Biochemist: The target is a HEAT repeat domain-containing protein from Paenibacillus: MNIMRLEEVIESGDLKVAIRIIEDVGEKLDHTFTPILLSYLATTDSALLRNVIAITLADLGDSEAVLPLIDLLRSPKTKGNRGTLLYALEFFDVSTHVVVLVDLLDDTFEASRQSYQLISTVQDKISEAQKELCRQMIRRKLGDHKNKYKRDFLLESLELFT

The starting nanobody, numbered sequentially rather than by an antibody scheme: QVQLVESGGGLVQAGGSLRLSCAASGYLSRFYPMGWFRQAPGKEREGVAAMFSGGTYTLYADSVKGRFTISRDKGKNTVYLQMDSLKPEDTATYYCAAGPVGYDDEYVIHWGQGTQVTVSS

Predicted structure:
């Protein structure tokens, strides 16, 4: 399969064939697909396609995927479908993006737990100033929630920054 | 092509245990969530348990919490379902599944053929 074929299949809406091509890219570690994958990662409205692309970018491991994946975590269009994006980021060094990850600790159940896991992988790489900022963000979020389940998880999350 | 192969099903008395296994043949990204679904005769297929890559995050259906444990063999694309304290209502065909959004069968990309679990009263 080649890049033009992937583009044709995505544009025609044949997601099943697109997914097979993208999985083959990941299996073969074909880095020539990274630019087209990043383009469709950013532009697709399909959560399924976006998540398969994110997984494949993690298989490929090119660090240029980090910022596009982080940007998607801030996009309203990914609300409810962020767990796999956070999963993909576990393969990369995300230590410079910890504030974005802390902001997700009161998101959906899946996203909050994946964000917690991801922060724990870089917890030794964040400065005391960043830790204090993150603690302040969590304390602010505690003020926003009365649900005991969310509050308990936010309290647990303070331990990431001690 | 990826093929998910289940094993470990069978007939067991209520209160008993079974361990299901699912192995991928062919390439499957280690980042794909893997999990188990089940379908009893005349019922819709339902999610049972899911595990994300890395093994530190799991989801369970309320009906199986505390009785079933999903696990994954490190370094292999093999996932297990330990089923303890089995009840007759656990009788179903159990399917291994892999897809980029774990617990919802709408996003499952790869299905196994299924293995039968029958729990006698």
């Amino acid at each position: 399969m080649n890049i033009m074929r992937l583009e044709e299949v995505i544009e025609s809406g044949d997601l099943k064939v697109a997914i097979r091509i993208i999985e083959d890219v990941g299996e073969k570690l074909d880095h020539t697909f990274t630019p087209i994958l990043l383009s469709y990662l950013a532009t697709t409205d399909s959560a399924l396609l976006r998540n398969v692309i994110a997984i494949t970018l993690a298989d490929l491991g090119d660090s240029e995927a980090v910022l596009p994946l982080i940007d998607l975590l801030r996009s309203p269009k990914t609300k409810g479908n962020r767990g796999t994006l956070l999963y993909a980021l576990e393969f990369f060094d995300v230590s410079t993006h910890v504030v974005v990850l802390v902001d997700l600790l009161d998101d959906t159940f899946e996203a909050s737990r994946q964000s917690y896991q991801l922060i724990s992988t870089v917890q030794d790489k964040i400065s005391e100033a960043q830790k204090e900022l993150c603690r302040q963000m969590i304390r602010r979020k505690l003020g926003d929630h009365k649900n005991k389940y969310k509050r308990d998880f936010l309290l647990e999350s303070l331990e990431l920054f001690t | 092509q990826v093929q998910l192969v289940e094993s470990g099903g069978g007939l067991v008395q209520a209160g008993g245990s079974l361990r299901l296994s699912c192995a991928a043949s062919g390439y499957l990204s280690r980042f794909y969530p893997m999990g188990w679904f089940r379908q009893a005769p005349g019922k819709e297929r339902e999610g049972v348990a899911a595990m994300f890559s890395g093994g530190t995050y799991t989801l369970y259906a309320d009906s199986v919490k505390g009785r079933f444990t999903i696990s994954r063999d490190k370094g292999k694309n093999t996932v297990y379902l330990q089923m303890d304290s089995l009840k007759p209502e656990d009788t179903a065909t159990y399917y291994c599944a892999a897809g980029p959004v774990g617990y919802d069968d709408e996003y499952v990309i790869h299905w196994g053929q299924g293995t039968q679990v029958t729990v006698s009263s």

Structural biologist: All structures and outcomes here are computed predictions, with no laboratory measurement behind them.

Biochemist: The first variant is D104R in CDR3. The starting design has no reliable pose, so D104 has no assignable contacts. Does predicted binding go down?

Structural biologist: No, it rises greatly, and D104R is carried forward. R104 only grazes target G80, which hardly explains the gain. Perhaps replacing a negative charge with a positive one suits a target face rich in acidic residues.

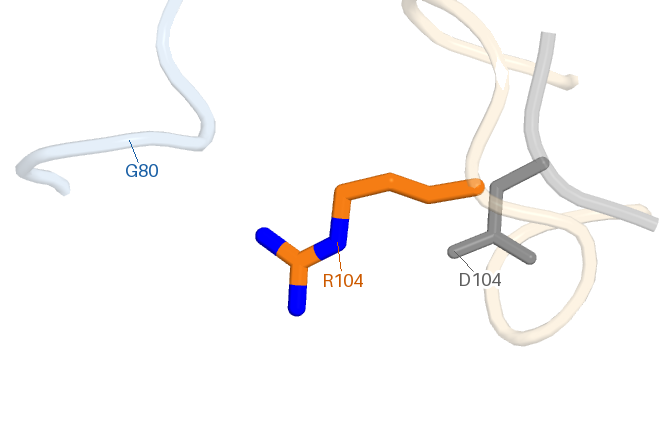
D104R beside target G80, with the old side chain gray, the new one orange and target residues blue. Here and below, any dashes link polar atoms that lie close in one sampled model; the text goes by what most predictions agree on, which may be fewer bonds.

Biochemist: I109, in CDR3, rests against target L48 and V52. Is I109L likely to harm binding?

Structural biologist: Yes, it is predicted to be harmful. Leucine keeps L48 but trades V52 for I19, and despite new contacts elsewhere, binder F52 loses target Q114. Isoleucine's branching may fit this hydrophobic patch better.

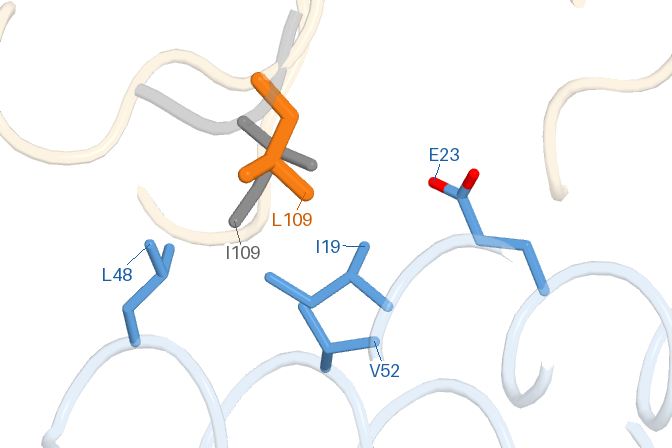
I109L with target I19, E23, L48 and V52.

Biochemist: In CDR1, Y27 lies against target G26 and E27, and F31 against A58, D59 and F91. I109 covers L48 and V52. Is Y27E+F31M+I109P worth pursuing?

Structural biologist: No, predicted binding is far worse, with no credible pose. Glutamate near target acids, two lost aromatic rings and a backbone-constraining proline could each contribute.

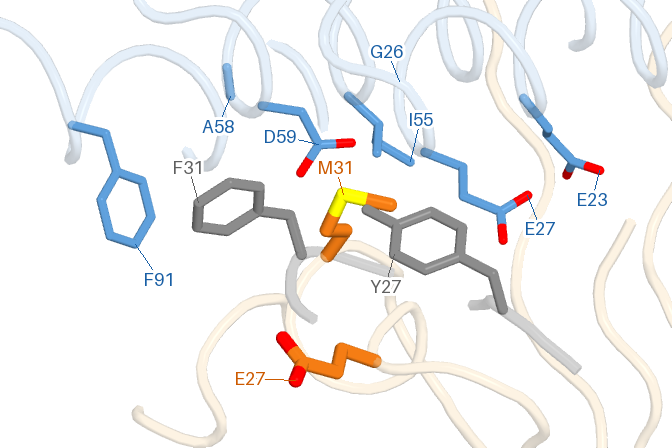
Y27E and F31M, overlaid on the earlier pose, with target E23, G26, E27, A58, D59 and F91.

Biochemist: G102, in CDR3, just brushes target E110. Is G102Y a stronger or weaker binder than the best design so far?

Structural biologist: A weaker one, by prediction. Tyrosine packs against E110, but binder Y57, Y107 and I109 lose target F109, N81 and V52, respectively. The added bulk may displace those contacts.

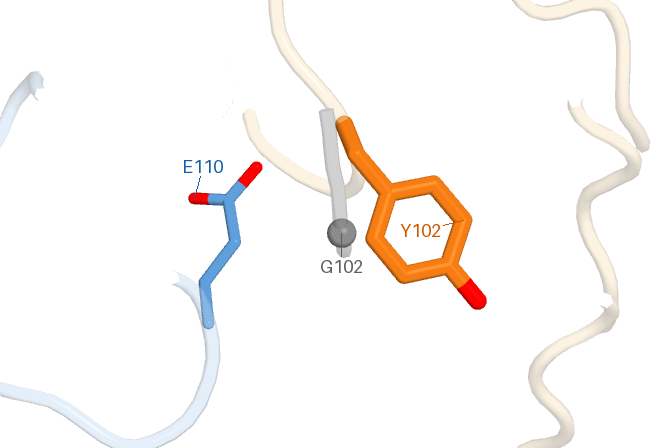
G102Y with target E110, the old binder overlaid on the new pose.

Biochemist: In CDR2, the backbone of S53 hydrogen-bonds to target Y87, and T56 contacts Q117. CDR3's Y107 lies against A47, L48 and N81. Is S53V+T56S+Y107D predicted to bind more strongly?

Structural biologist: No, it appears to bind much more weakly, in a shifted pose. V53 packs against Y87 instead of hydrogen-bonding, while S56 and D107 make no lasting contact. Aspartate may suit the nonpolar A47 and L48 poorly, though its effect isn't isolated.

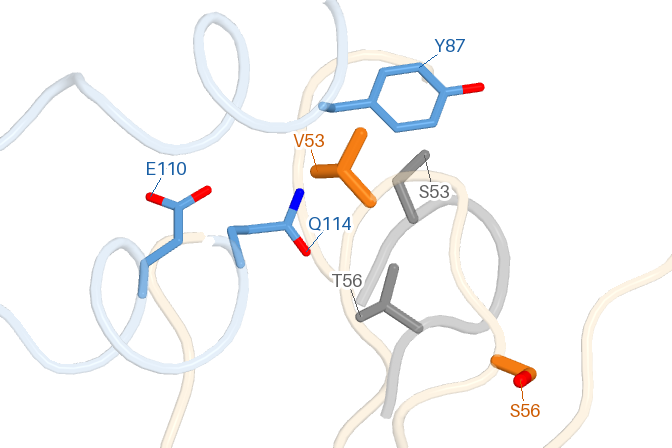
S53V and T56S with target Y87, E110 and Q114, the old binder overlaid on the new pose.

Biochemist: CDR2's Y57 sits against target F109 and R113, and I109 against L48 and V52. Would you expect Y57F+I109P to destabilise the complex?

Structural biologist: Yes, the predicted loss is large, and no dependable pose remains. Both I109P variants end this way, so I suspect the proline, but the missing tyrosine hydroxyl could also matter.

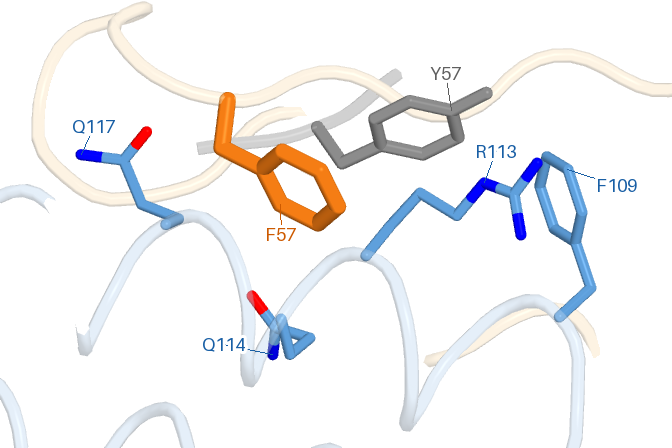
Y57F with target F109, R113, Q114 and Q117.

Biochemist: R30 in CDR1 and P100 in CDR3 make no persistent contact, while Y107 touches target A47, L48 and N81. After R30S+P100V+Y107L, does predicted binding fall?

Structural biologist: No, it rises, and all three mutations join D104R. S30 grazes target Y87, V100 brushes T84 and E110, and L107 packs against N81, while binder Y57 loses target F109. These modest contacts don't explain the gain or single out a mutation.

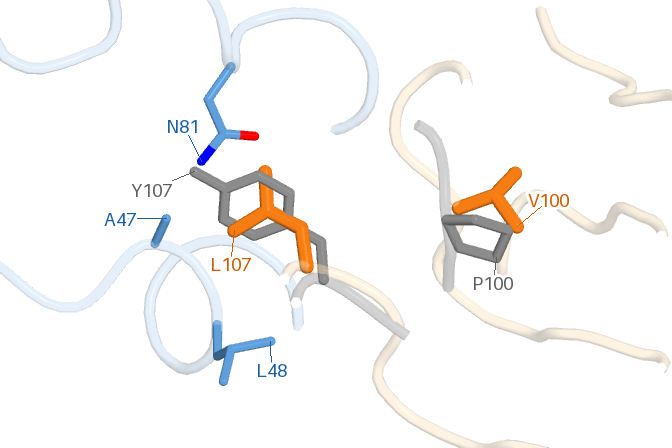
Y107L and P100V with target A47, L48 and N81.

Biochemist: In CDR2, G54 only skims target Y87, and T58 has no regular partner. Is G54S+T58A likely to be harmful?

Structural biologist: No, it is predicted to help, and this becomes the best design so far. S54 hydrogen-bonds to target E90 through both backbone and side chain, while A58 grazes target F109. Binder F52 and R72 gain hydrogen bonds to Q114 and Y87, though S53 loses its bond to E90. A small donor facing that carboxylate plausibly helps, but T58A may share the credit.

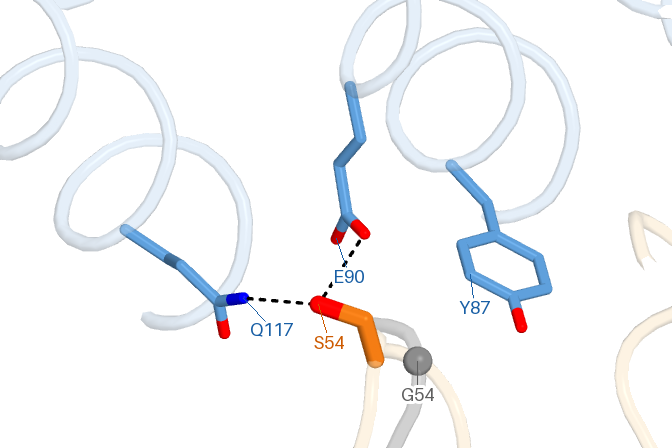
G54S with target Y87, E90 and Q117.

Biochemist: S53 now lightly touches target Y87, E90 and Q114, S54 bonds to E90, and V100 brushes T84. Is S53E+S54R+V100P worth pursuing?

Structural biologist: No, it is expected to bind far worse. E53 makes a backbone hydrogen bond to Y87, and P100 contacts N51 and T84. R54 packs against E90 and F91 and bonds to E90's backbone, without a salt bridge. Binder Y27, P33 and F52 each lose a contact, so the longer CDR2 side chains may disturb the wider fit.

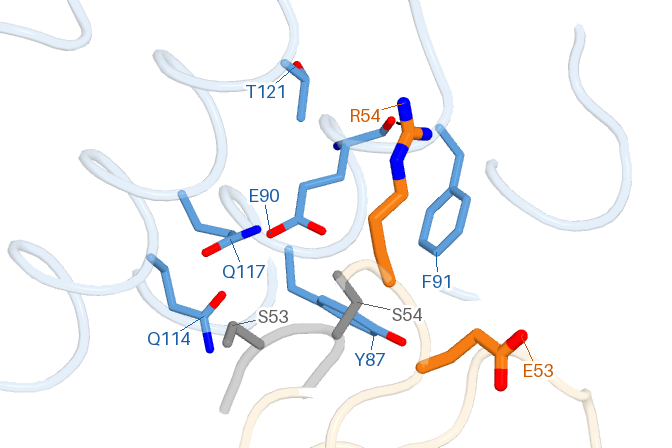
S53E and S54R with target Y87, E90, F91, Q114 and Q117.

Biochemist: In CDR1, F31 nestles against target A58, D59 and F91, and P33 against T84 and Y87. Is F31L+P33M stronger or weaker than the best design so far?

Structural biologist: Much weaker, as modelled. The pose moves, and neither new residue holds a contact. Hydrophobicity alone seems insufficient: the flat phenyl ring, proline's rigidity or both may be needed.

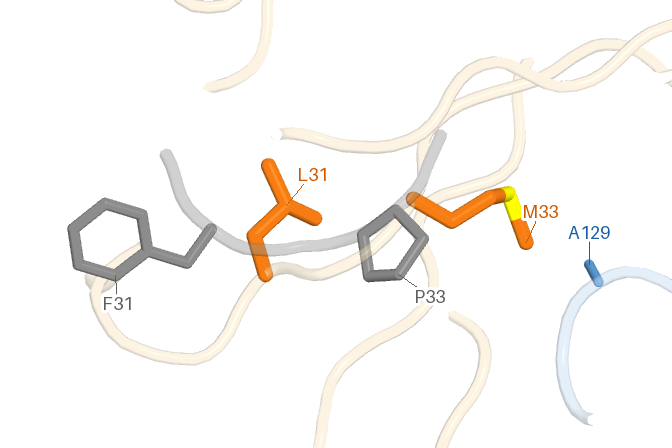
F31L and P33M with target A129, the old binder overlaid on the new pose.

Biochemist: Y27 packs against target G26 and E27 and hydrogen-bonds to D59, while S53 skims Y87, E90 and Q114. Is Y27R+S53L predicted to bind more strongly?

Structural biologist: No, it appears far weaker. R27 forms a salt bridge with D59, but the pose shifts and L53 only grazes T84. Binder S29, Y32 and P33 lose contacts with D59, E23 and T84, respectively. One charge pair apparently cannot make up for that network.

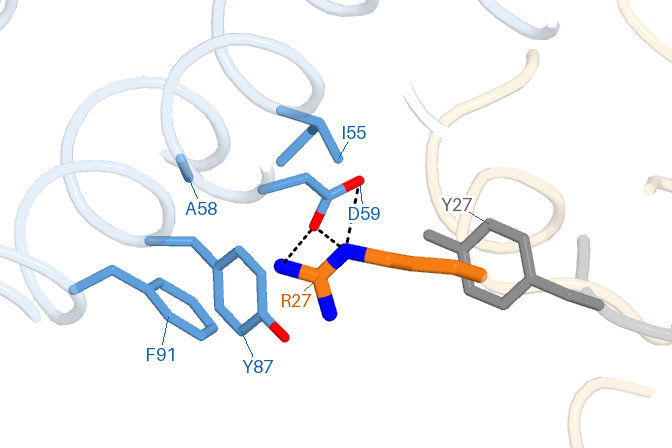
Y27R with target A58, D59, Y87 and F91, the old binder overlaid on the new pose.

Biochemist: CDR1's Y32 hydrogen-bonds to target E23 and packs against it and I55. CDR2's F52 contacts F109, E110 and Q114, and S53 skims Y87, E90 and Q114. Would you expect Y32S+F52Y+S53N to destabilise the complex?

Structural biologist: Yes, severely, according to the prediction. S32 loses E23 and only brushes I55 and Y87. Y52 keeps E110 and Q114 but loses F109, and N53 makes only glancing contacts. Serine is probably too short to replace Y32, though any of the three could be costly.

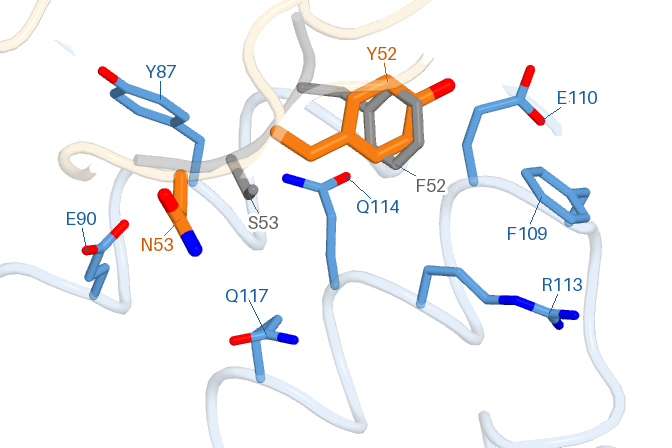
F52Y and S53N with target Y87, E90, F109, E110 and Q114.

Biochemist: CDR1's S29 hydrogen-bonds to target D59, Y32 engages E23 and I55, and V100 brushes T84. Does predicted binding go down with S29I+Y32I+V100Q?

Structural biologist: Yes, steeply, leaving no trustworthy pose. The isoleucines remove two hydroxyls that bond to target acids, a plausible cause, although V100Q may contribute.

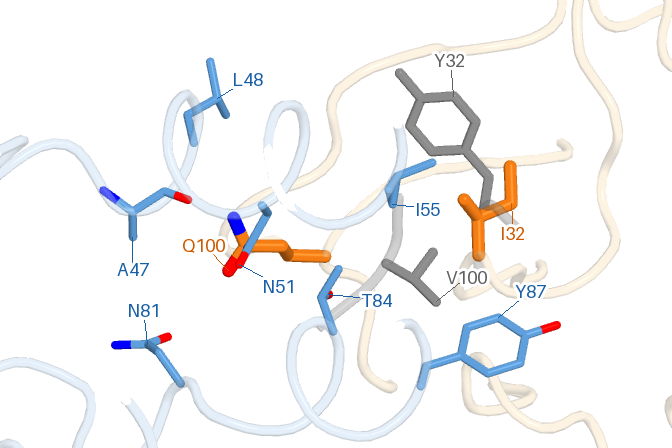
Y32I and V100Q, overlaid on the earlier pose, with target N51, I55, T84 and Y87.

Biochemist: Y32 holds target E23 and I55, while L107 now lightly touches A47, L48 and N81. Is Y32H+L107I likely to be harmful?

Structural biologist: Yes, very harmful to predicted binding. H32 keeps I55 but loses E23, and binder F52 loses F109 and its backbone bond to Q114. I107's contacts stay faint, now including N51. Every Y32 replacement, always alongside other mutations, fares badly, suggesting that tyrosine's reach and hydroxyl matter.

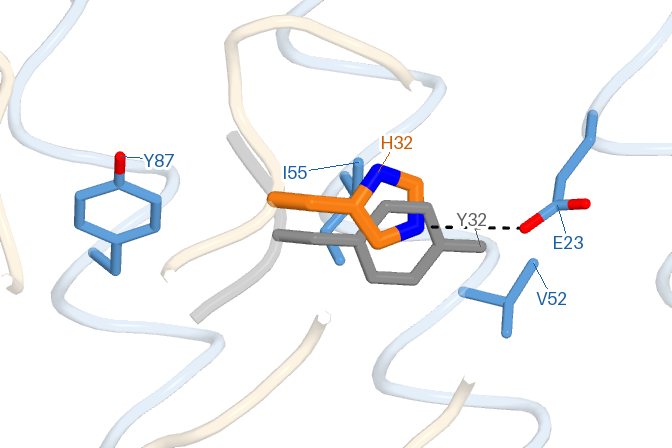
Y32H with target E23, V52, I55 and Y87.

Biochemist: Y57 rests on target R113, R104 now hydrogen-bonds to N81, and L107 skims A47, L48 and N81. Is Y57F+R104D+L107D worth pursuing?

Structural biologist: No, predicted binding is far worse, without a reliable pose. Aspartate at 104 undoes the helpful D104R, and the one at 107 adds more negative charge. That probably hurts, while the effect of Y57F remains unresolved.

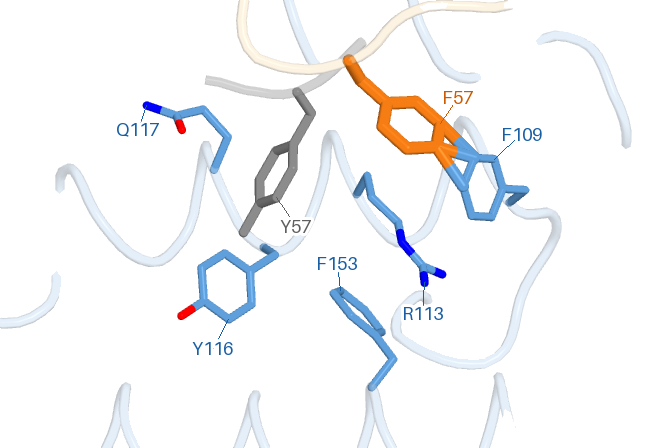
Y57F with target F109, R113, Y116 and Q117.

Biochemist: Which design is best overall?

Structural biologist: R30S+G54S+T58A+P100V+D104R+Y107L, with a confidently modelled interface and far better predicted binding than the start: QVQLVESGGGLVQAGGSLRLSCAASGYLSSFYPMGWFRQAPGKEREGVAAMFSSGTYALYADSVKGRFTISRDKGKNTVYLQMDSLKPEDTATYYCAAGVVGYRDELVIHWGQGTQVTVSS

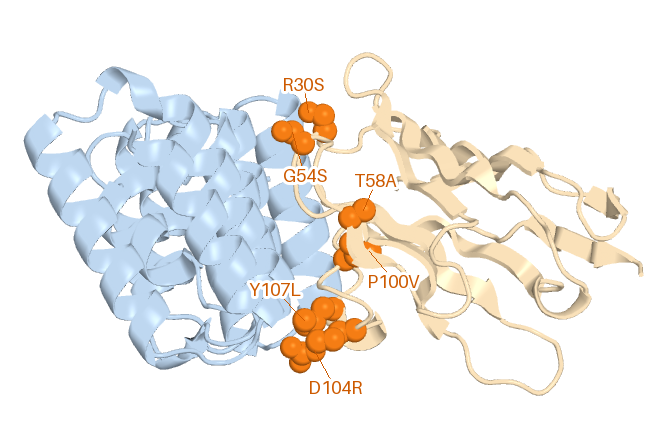
The final complex, target pale blue and binder pale orange, with side chains that differ from the start as orange spheres.

Biochemist: What does this target want from a binder?

Structural biologist: The predictions favor hydrogen-bond donors facing its acidic helices: binder Y27 and S29 at target D59, Y32 and H110 at E23, and S54 at E90. They favor rings for packing, with binder F31 against target A58, D59 and F91, P33 against T84 and Y87, F52 against F109, E110 and Q114, and Y57 against R113. In CDR3, they favor isoleucine at 109 over target I19, L48 and V52, and arginine at 104 reaching N81. Framework R72 and K74 add contacts with target Y87 and F91.

They disfavor aspartate at 104, tyrosine in place of G102, and leucine at 109. With less certainty, because these mutations come in groups, they also disfavor aspartate at 107, proline at 109, anything larger than serine at 53, and replacing Y27, F31 or Y32. A new contact seems of little use when it unseats the others.